Substitutions in a minibinder against thiamine-phosphate pyrophosphorylase

The binder covers a surface of thiamine-phosphate pyrophosphorylase from Alphaproteobacteria made up of an exposed strand, a neighbouring helix with acidic and hydrophobic side chains, and nearby loops. The starting design, a 72-residue minibinder, pairs a short strand with the target's and lays a helix alongside. All structures here are computer models, and the effects on binding are predicted from them, not measured.

Target sequence: MKLDPFYLIVDNADWVERLVPLGIKLIQLRMKNKNIEIINHHIKRAKNICDKFGAQLVINDYWKIAIDEKCDFIHLGQEDLCNADIPAIRKNGIKFGLSTHDEHELDISMSVSPEYIALGPIYPTILKK

Starting binder: FQLPIPFGEEARESGLMREIWRAYKKVREEGEEEDPEELKELLRKNFKIMGGDDEEVEEMIEQMMKPLLQLQ

Here is the predicted structure of the unmutated complex.
């Protein structure tokens, strides 16, 4: 995989449908605290427009939906990684990247051979979610 | 802001990704005075391992450094 250094993260398919036709080549859909049916609908819309324009869509977390909708790339945080069925993800041809916020998370991430490591924000401990 | 870094097995086994992480932390926590040369050299090494030619590698590093330095 060749990563575009311009890696956008948006929280709905409306942004994906607006930005991808303008030339964005790499975009992550990250939806939190929404009904699963709404998330599924947004993933379907985002995949459709990304396929049409040849952009790489990355789905945050929702690896079961990614399997069902035949997406090929996801992004997992450390908590998501703990809950993910990595063998099932790989069996379905899905590649993944992982967030890291310190060297401990880097060590964990390197042990599962992701496609990329994301160097995320470095937070004070009391602000870390 | 996330800075995605692809890597290969050689980078994993050599400890290169840990060096990159530490250099990245210095840039984010201390702010670079003008040019984060250590981070750039480590990223250059990684992307050449991944098979990038000199021009592709330098352009990618330049594009990655712009938003990172603006977060200072």
């Amino acid at each position: 995989m060749k990563l575009d250094p311009f890696y956008l993260i948006v929280d709905n398919a409306d942004w994906v449908e607006r930005l991808v036709p303008l030339g964005i080549k790499l975009i992550q859909l990250r939806m939190k605290n929404k009904n699963i049916e709404i998330i599924n609908h947004h993933i379907k819309r985002a995949k459709n427009i990304c396929d049409k324009f040849g952009a790489q869509l990355v789905i945050n977390d929702y690896w079961k939906i990614a399997i069902d909708e035949k997406c090929d790339f996801i992004h997992l945080g450390q908590e998501d990684l703990c809950n993910a069925d990595i063998p099932a993800i790989r069996k379905n041809g899905i590649k993944f990247g992982l967030s890291t916020h310190d060297e401990h998370e880097l060590d964990i991430s390197m042990s599962v051979s992701p496609e990329y490591i994301a160097l995320g924000p470095i937070y004070p401990t009391i602000l870390k979610k | 802001f996330q800075l995605p870094i692809p890597f290969g097995e050689e980078a994993r086994e050599s400890g290169l990704m840990r060096e990159i992480w530490r250099a990245y932390k210095k840039v984010r926590e201390e702010g670079e005075e003008e040019d984060p040369e250590e981070l750039k050299e480590l990223l250059r090494k990684n992307f050449k391992i991944m098979g990038g030619d000199d021009e592709e590698v330098e352009e990618m590093i330049e594009q990655m450094m712009k938003p990172l330095l603006q977060l200072q």

Each trial makes its substitutions in the binder, beginning from the best design so far.

Trial 1. Phe7Tyr comes out ahead of the starting design in the prediction. In this binder loop, either ring rests against target Met110, Pro114, Tyr116 and Ile117. The added hydroxyl probably accounts for the gain, since tyrosine keeps those contacts and also hydrogen-bonds to the Pro114 backbone. Tyr7 is carried forward.

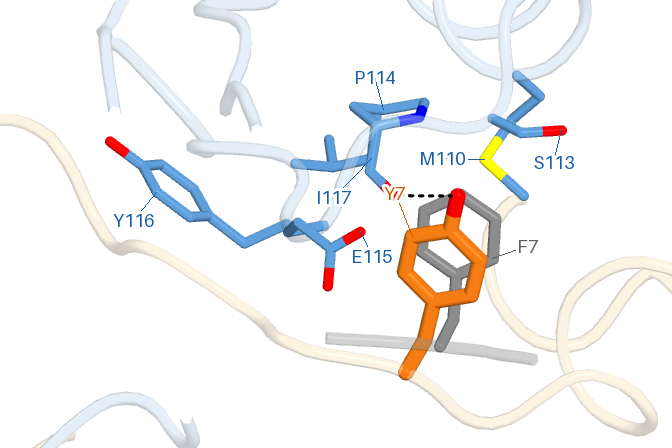
Phe7Tyr beside target Met110, Pro114, Tyr116 and Ile117, with the old side chain gray, the new one orange and target residues blue. Throughout, dashed lines are the polar contacts of just the one model drawn; the text follows the consensus of the predictions, so the two can differ.

Trial 2. Ile5Pro with Met60Ile falls far behind, and the variant cannot be placed reliably on the target. Binder Ile5 normally pairs backbones with target Ile117, while Met60, in the fourth helix, only grazes target Pro5. Proline lacks an amide hydrogen and fits strands poorly, making it the likelier cause, though neither substitution is tested alone.

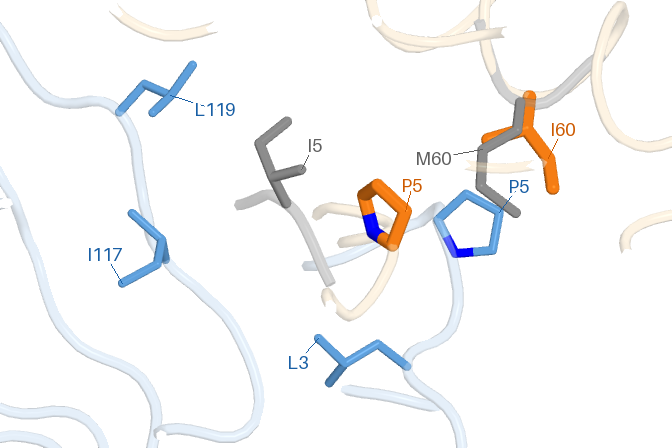
Ile5Pro and Met60Ile overlaid on the earlier pose, near target Leu3, Pro5, Ile117 and Leu119.

Trial 3. The prediction puts Leu3Val far behind. Leucine in the binder strand shares a backbone hydrogen bond with target Leu119 and nestles against it, whereas valine only brushes Ile117 and Leu119. Binder Tyr24 also loses its bond to Leu119, so the shorter side chain seems to loosen the surrounding interface.

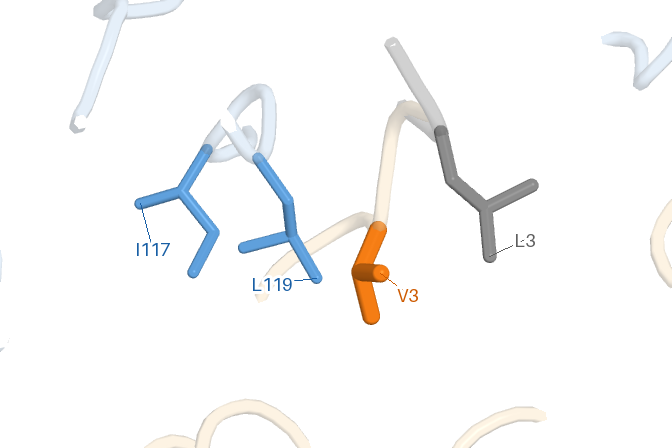
Leu3Val near target Ile117 and Leu119, with the earlier binder overlaid on the new pose.

Trial 4. Pro4Leu and Tyr7Ile together come out behind. In the binder strand, Leu4 keeps proline's contacts with target Tyr7 and Tyr116 and adds Ala118. Binder Ile7 retains the ring's neighbours but trades the hydrogen bond to target Pro114 for a backbone pairing with Glu115. The contacts do not readily explain the setback.

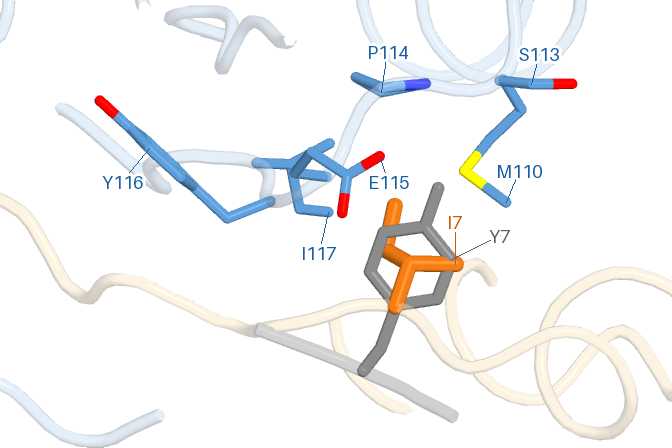
Tyr7Ile among target Met110, Pro114, Glu115 and Tyr116.

Trial 5. Phe1Thr, Tyr7Phe and Glu29Asp leave the design far behind. At the binder's tip, Thr1 gains contact with target Ile122, Tyr123 and Pro124, while Phe7 gives up the bond to target Pro114 and Asp29 loses a faint touch on Ile122. Binder Leu3 and Tyr24 also lose contacts with target Leu119, which may outweigh anything gained at the tip.

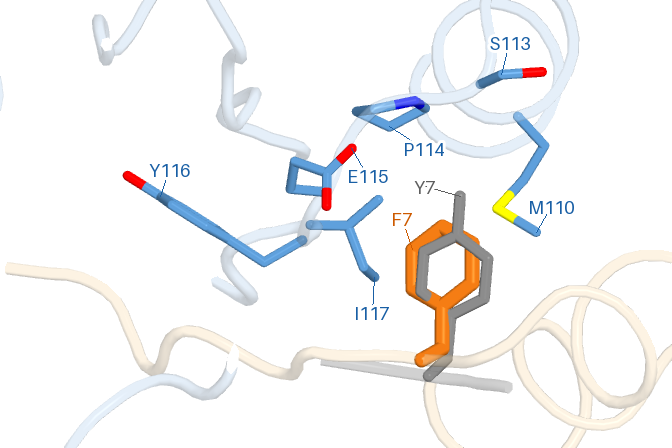
Tyr7Phe beside target Met110, Pro114, Tyr116 and Ile117.

Trial 6. Met17Tyr, Arg18Lys and Met60Arg move the design ahead in the prediction. On the binder's second helix, Tyr17 keeps target Met110 but loses Ile117, and Lys18 keeps the salt bridge to Asp107, drops Glu103 and meets Met110. Binder Arg60 reaches target Lys2 and hydrogen-bonds to the target's Leu3 backbone, while binder Tyr7 moves its bond from Pro114 to Met110. The new hold on the target's N-terminal loop may help, but its share is not isolated. All three are kept.

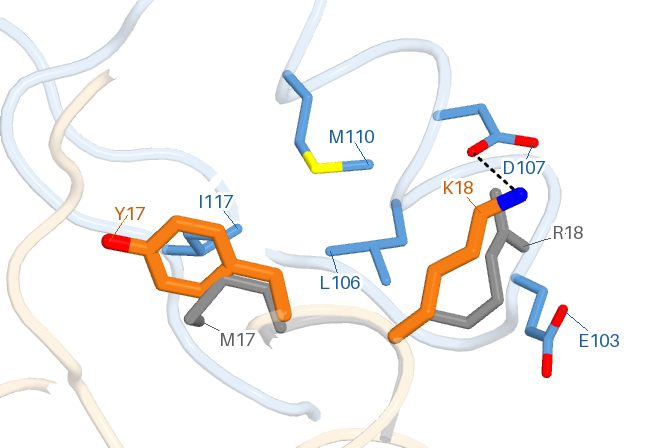
Arg18Lys and Met17Tyr facing target Glu103, Asp107, Met110 and Ile117.

Trial 7. With Pro4Tyr and Pro6Asn, the design lands far behind and has no dependable placement. Binder Pro4 ordinarily sits against target Tyr7 and Tyr116, while Pro6 makes only glancing contacts. These prolines flank Ile5 and may hold the strand in a shape suited to pairing.

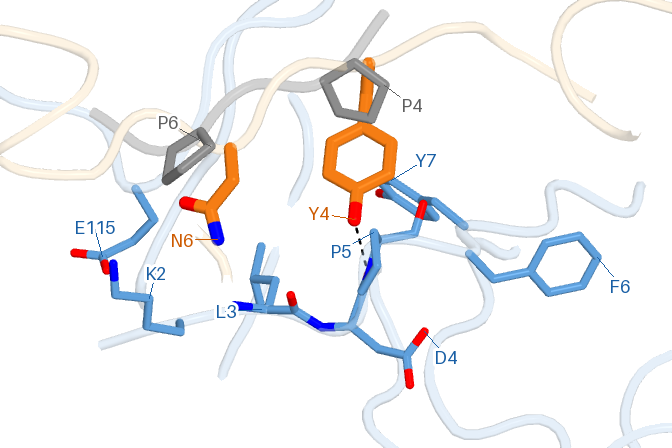
Pro4Tyr and Pro6Asn near target Leu3, Tyr7 and Glu115.

Trial 8. Lys18Arg plus Glu56Ile comes out about level with the best design so far and is not kept. Binder Arg18 regains the salt bridge to target Glu103 but leaves Met110, and Ile56, in the fourth helix, forfeits the salt bridge to target Lys2. The effects may cancel, or both may be small.

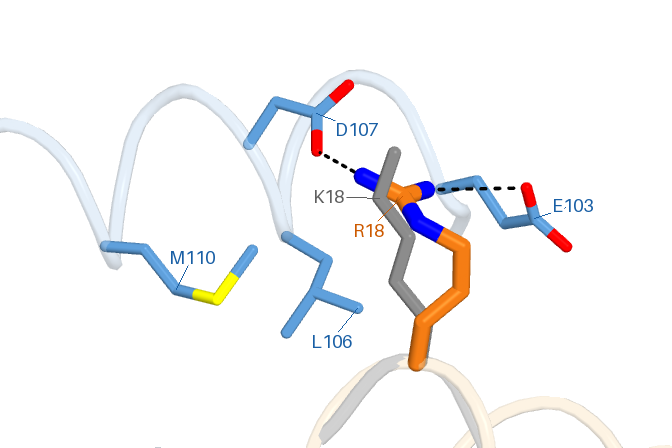
Lys18Arg opposite target Glu103, Leu106, Asp107 and Met110.

Trial 9. Arg22Lys alone drops far behind in the prediction. Arginine on the binder's second helix forms a salt bridge with target Glu103, and with lysine the model finds no trustworthy arrangement of the complex. Since the charge is unchanged, arginine's reach and forked hydrogen-bonding group probably matter.

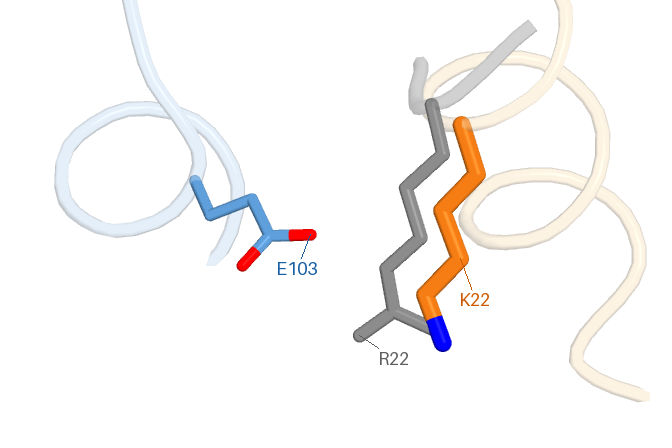
Arg22Lys next to target Glu103.

Trial 10. Met50Gln and Gly52Tyr come out ahead, and both are carried forward. Binder position 50 has no lasting target contact before or after. In the following loop, where glycine had none either, Tyr52 lies against target Lys2 and hydrogen-bonds to the target's Leu3 backbone. That contact is a plausible source of the gain, although Gln50 could contribute indirectly.

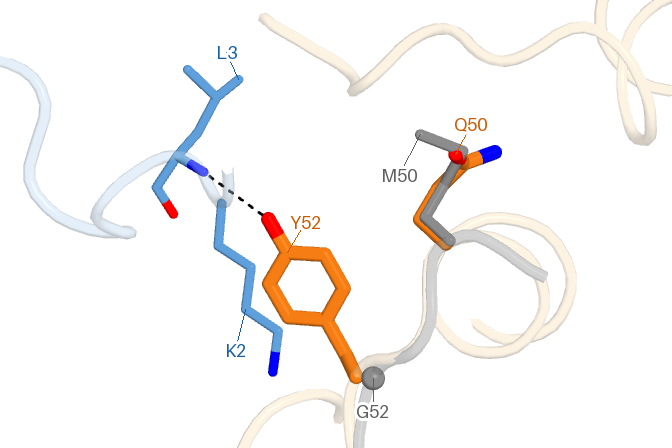
Gly52Tyr and Met50Gln with target Lys2 and Leu3.

Trial 11. Trp21His with Glu56Asp ends up far behind. On the binder's second helix, tryptophan spans target His101, Asp102, Glu103, Leu106 and Leu119, whereas histidine reaches only Asp102 and Leu119. The shorter Asp56 loses target Lys2, and the binder shifts. Because trial 8 tolerates losing that salt bridge, the smaller ring is the stronger suspect.

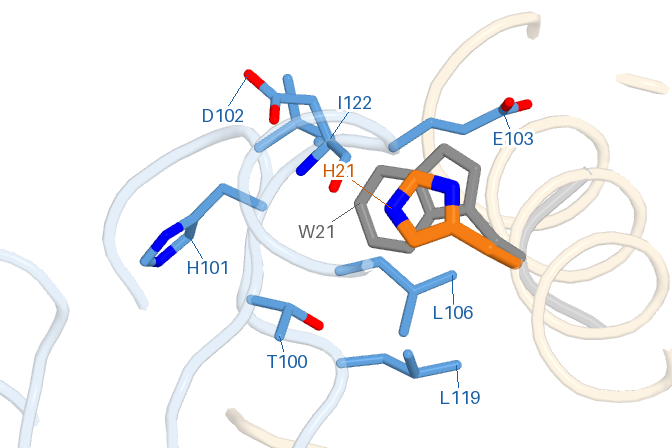
Trp21His among target His101, Asp102, Leu106 and Leu119.

Trial 12. Tyr17Arg, Glu56Met and Arg60Leu put the design far behind, with no credible bound position. They replace the binder ring touching target Met110 and Ile117, the acid paired with target Lys2, and the arginine bonded to target Leu3. Charge on a hydrophobic patch and the loss of polar partners could both contribute.

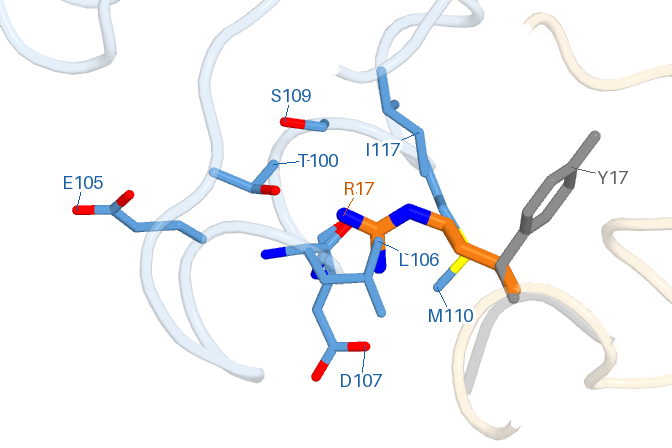
Tyr17Arg overlaid on the earlier pose, near target Leu106, Met110 and Ile117.

Trial 13. The combination of Tyr7Phe, Tyr17Glu and Lys25Arg trails far behind. Binder Phe7 touches only target Ile117, losing tyrosine's wider contacts and its bonds to Met110 and Glu115. Binder Glu17 keeps Met110 but loses Ile117, and Arg25 skims target Ile122, where lysine rested firmly. The missing hydroxyl and an acid beside nonpolar residues are both plausible liabilities.

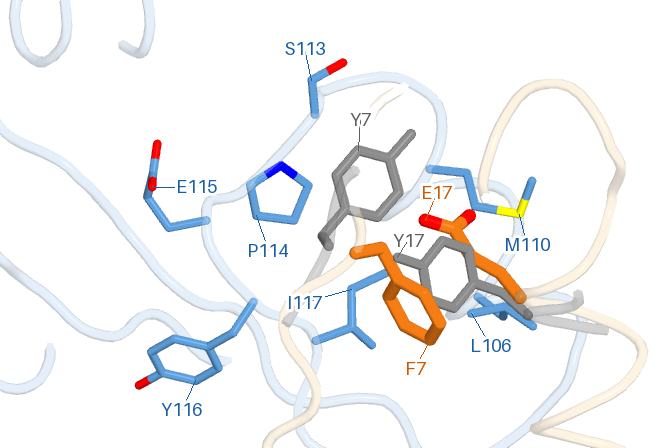
Tyr7Phe and Tyr17Glu with target Met110, Glu115 and Ile117.

Trial 14. Tyr17Met paired with Gln63Met comes out behind in the prediction. Binder Met17 keeps target Met110 and Ile117 and adds Leu106, while Met63, in the fourth helix, keeps target Pro5 and adds Phe6. Binder Ile5 loses its packing against Ile117, but otherwise the contacts offer little explanation.

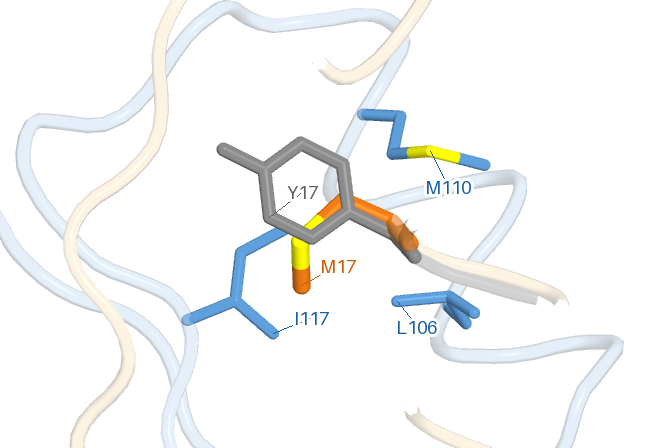
Tyr17Met beside target Leu106, Met110 and Ile117.

Trial 15. The prediction places Tyr7Met with Tyr24Glu far behind, and yields no reliable complex. Binder Tyr7 otherwise hydrogen-bonds to the target backbone at Met110 and Glu115, and Tyr24, on the second helix, does so at Leu119 and Gly120. Removing both rings and their hydroxyls probably weakens separate anchors at once.

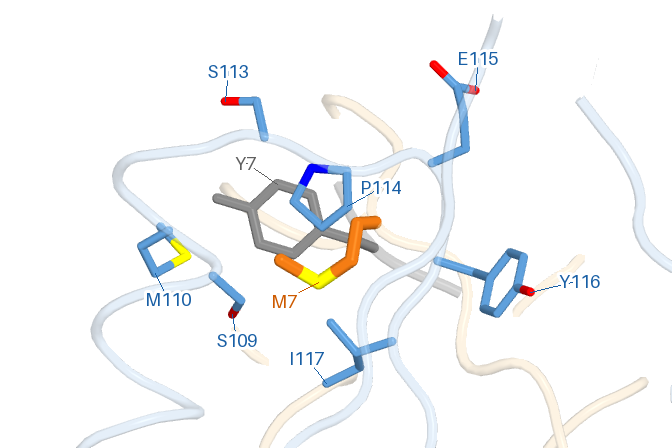
Tyr7Met among target Met110, Ser113, Pro114 and Glu115.

Trial 16. Gln63Met with Pro67Arg comes out ahead, and both are kept. Binder position 63 moves from target Pro5 to Phe6, whose aromatic ring suits methionine. Position 67 has no persistent target contact in either form, though removing proline may steady the fourth helix. Met63 also appears in trial 14, which falls behind, so it cannot take sole credit.

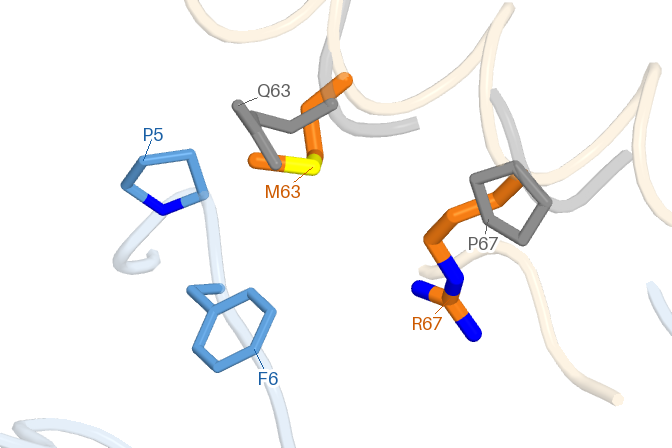
Gln63Met and Pro67Arg with target Pro5 and Phe6.

The best design overall is that of trial 16, far ahead of the start in the prediction. It carries Phe7Tyr, Met17Tyr, Arg18Lys, Met50Gln, Gly52Tyr, Met60Arg, Gln63Met and Pro67Arg.

Final binder: FQLPIPYGEEARESGLYKEIWRAYKKVREEGEEEDPEELKELLRKNFKIQGYDDEEVEERIEMMMKRLLQLQ

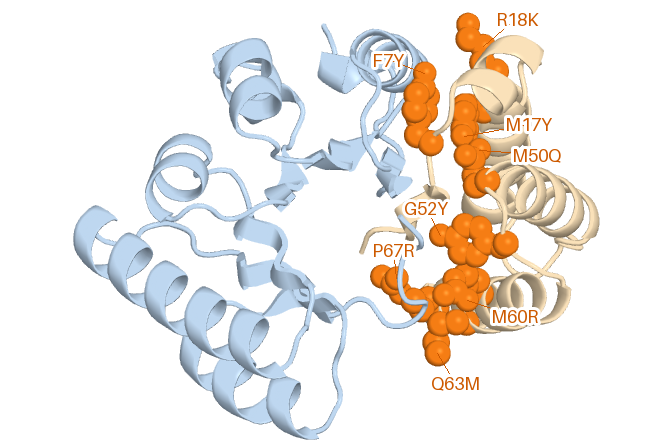
The final complex, with the target pale blue, the binder pale orange and side chains that differ from the start as orange spheres.

The predictions favor a binder strand that pairs with target Ile117 and Leu119, with leucine at position 3 and isoleucine at 5 between prolines. Around it, they favor tyrosines at binder positions 7 and 24 that bond to the target backbone, a broad tryptophan at 21, and arginine at 22 facing target Glu103. Single substitutions support Leu3, Tyr7 and Arg22, while the other preferences are inferred from combined changes.

The leading designs also place binder Tyr17 against target Met110 and Lys18 opposite Asp107, and they engage the target's N-terminal loop through hydrogen-bond donors at binder positions 52 and 60, joined in the best by methionine at 63. The predictions argue against proline at 5, a smaller ring at 21, and charged residues at 17 or 24. Even conservative exchanges, valine at 3 or lysine at 22, carry a large cost in predicted binding.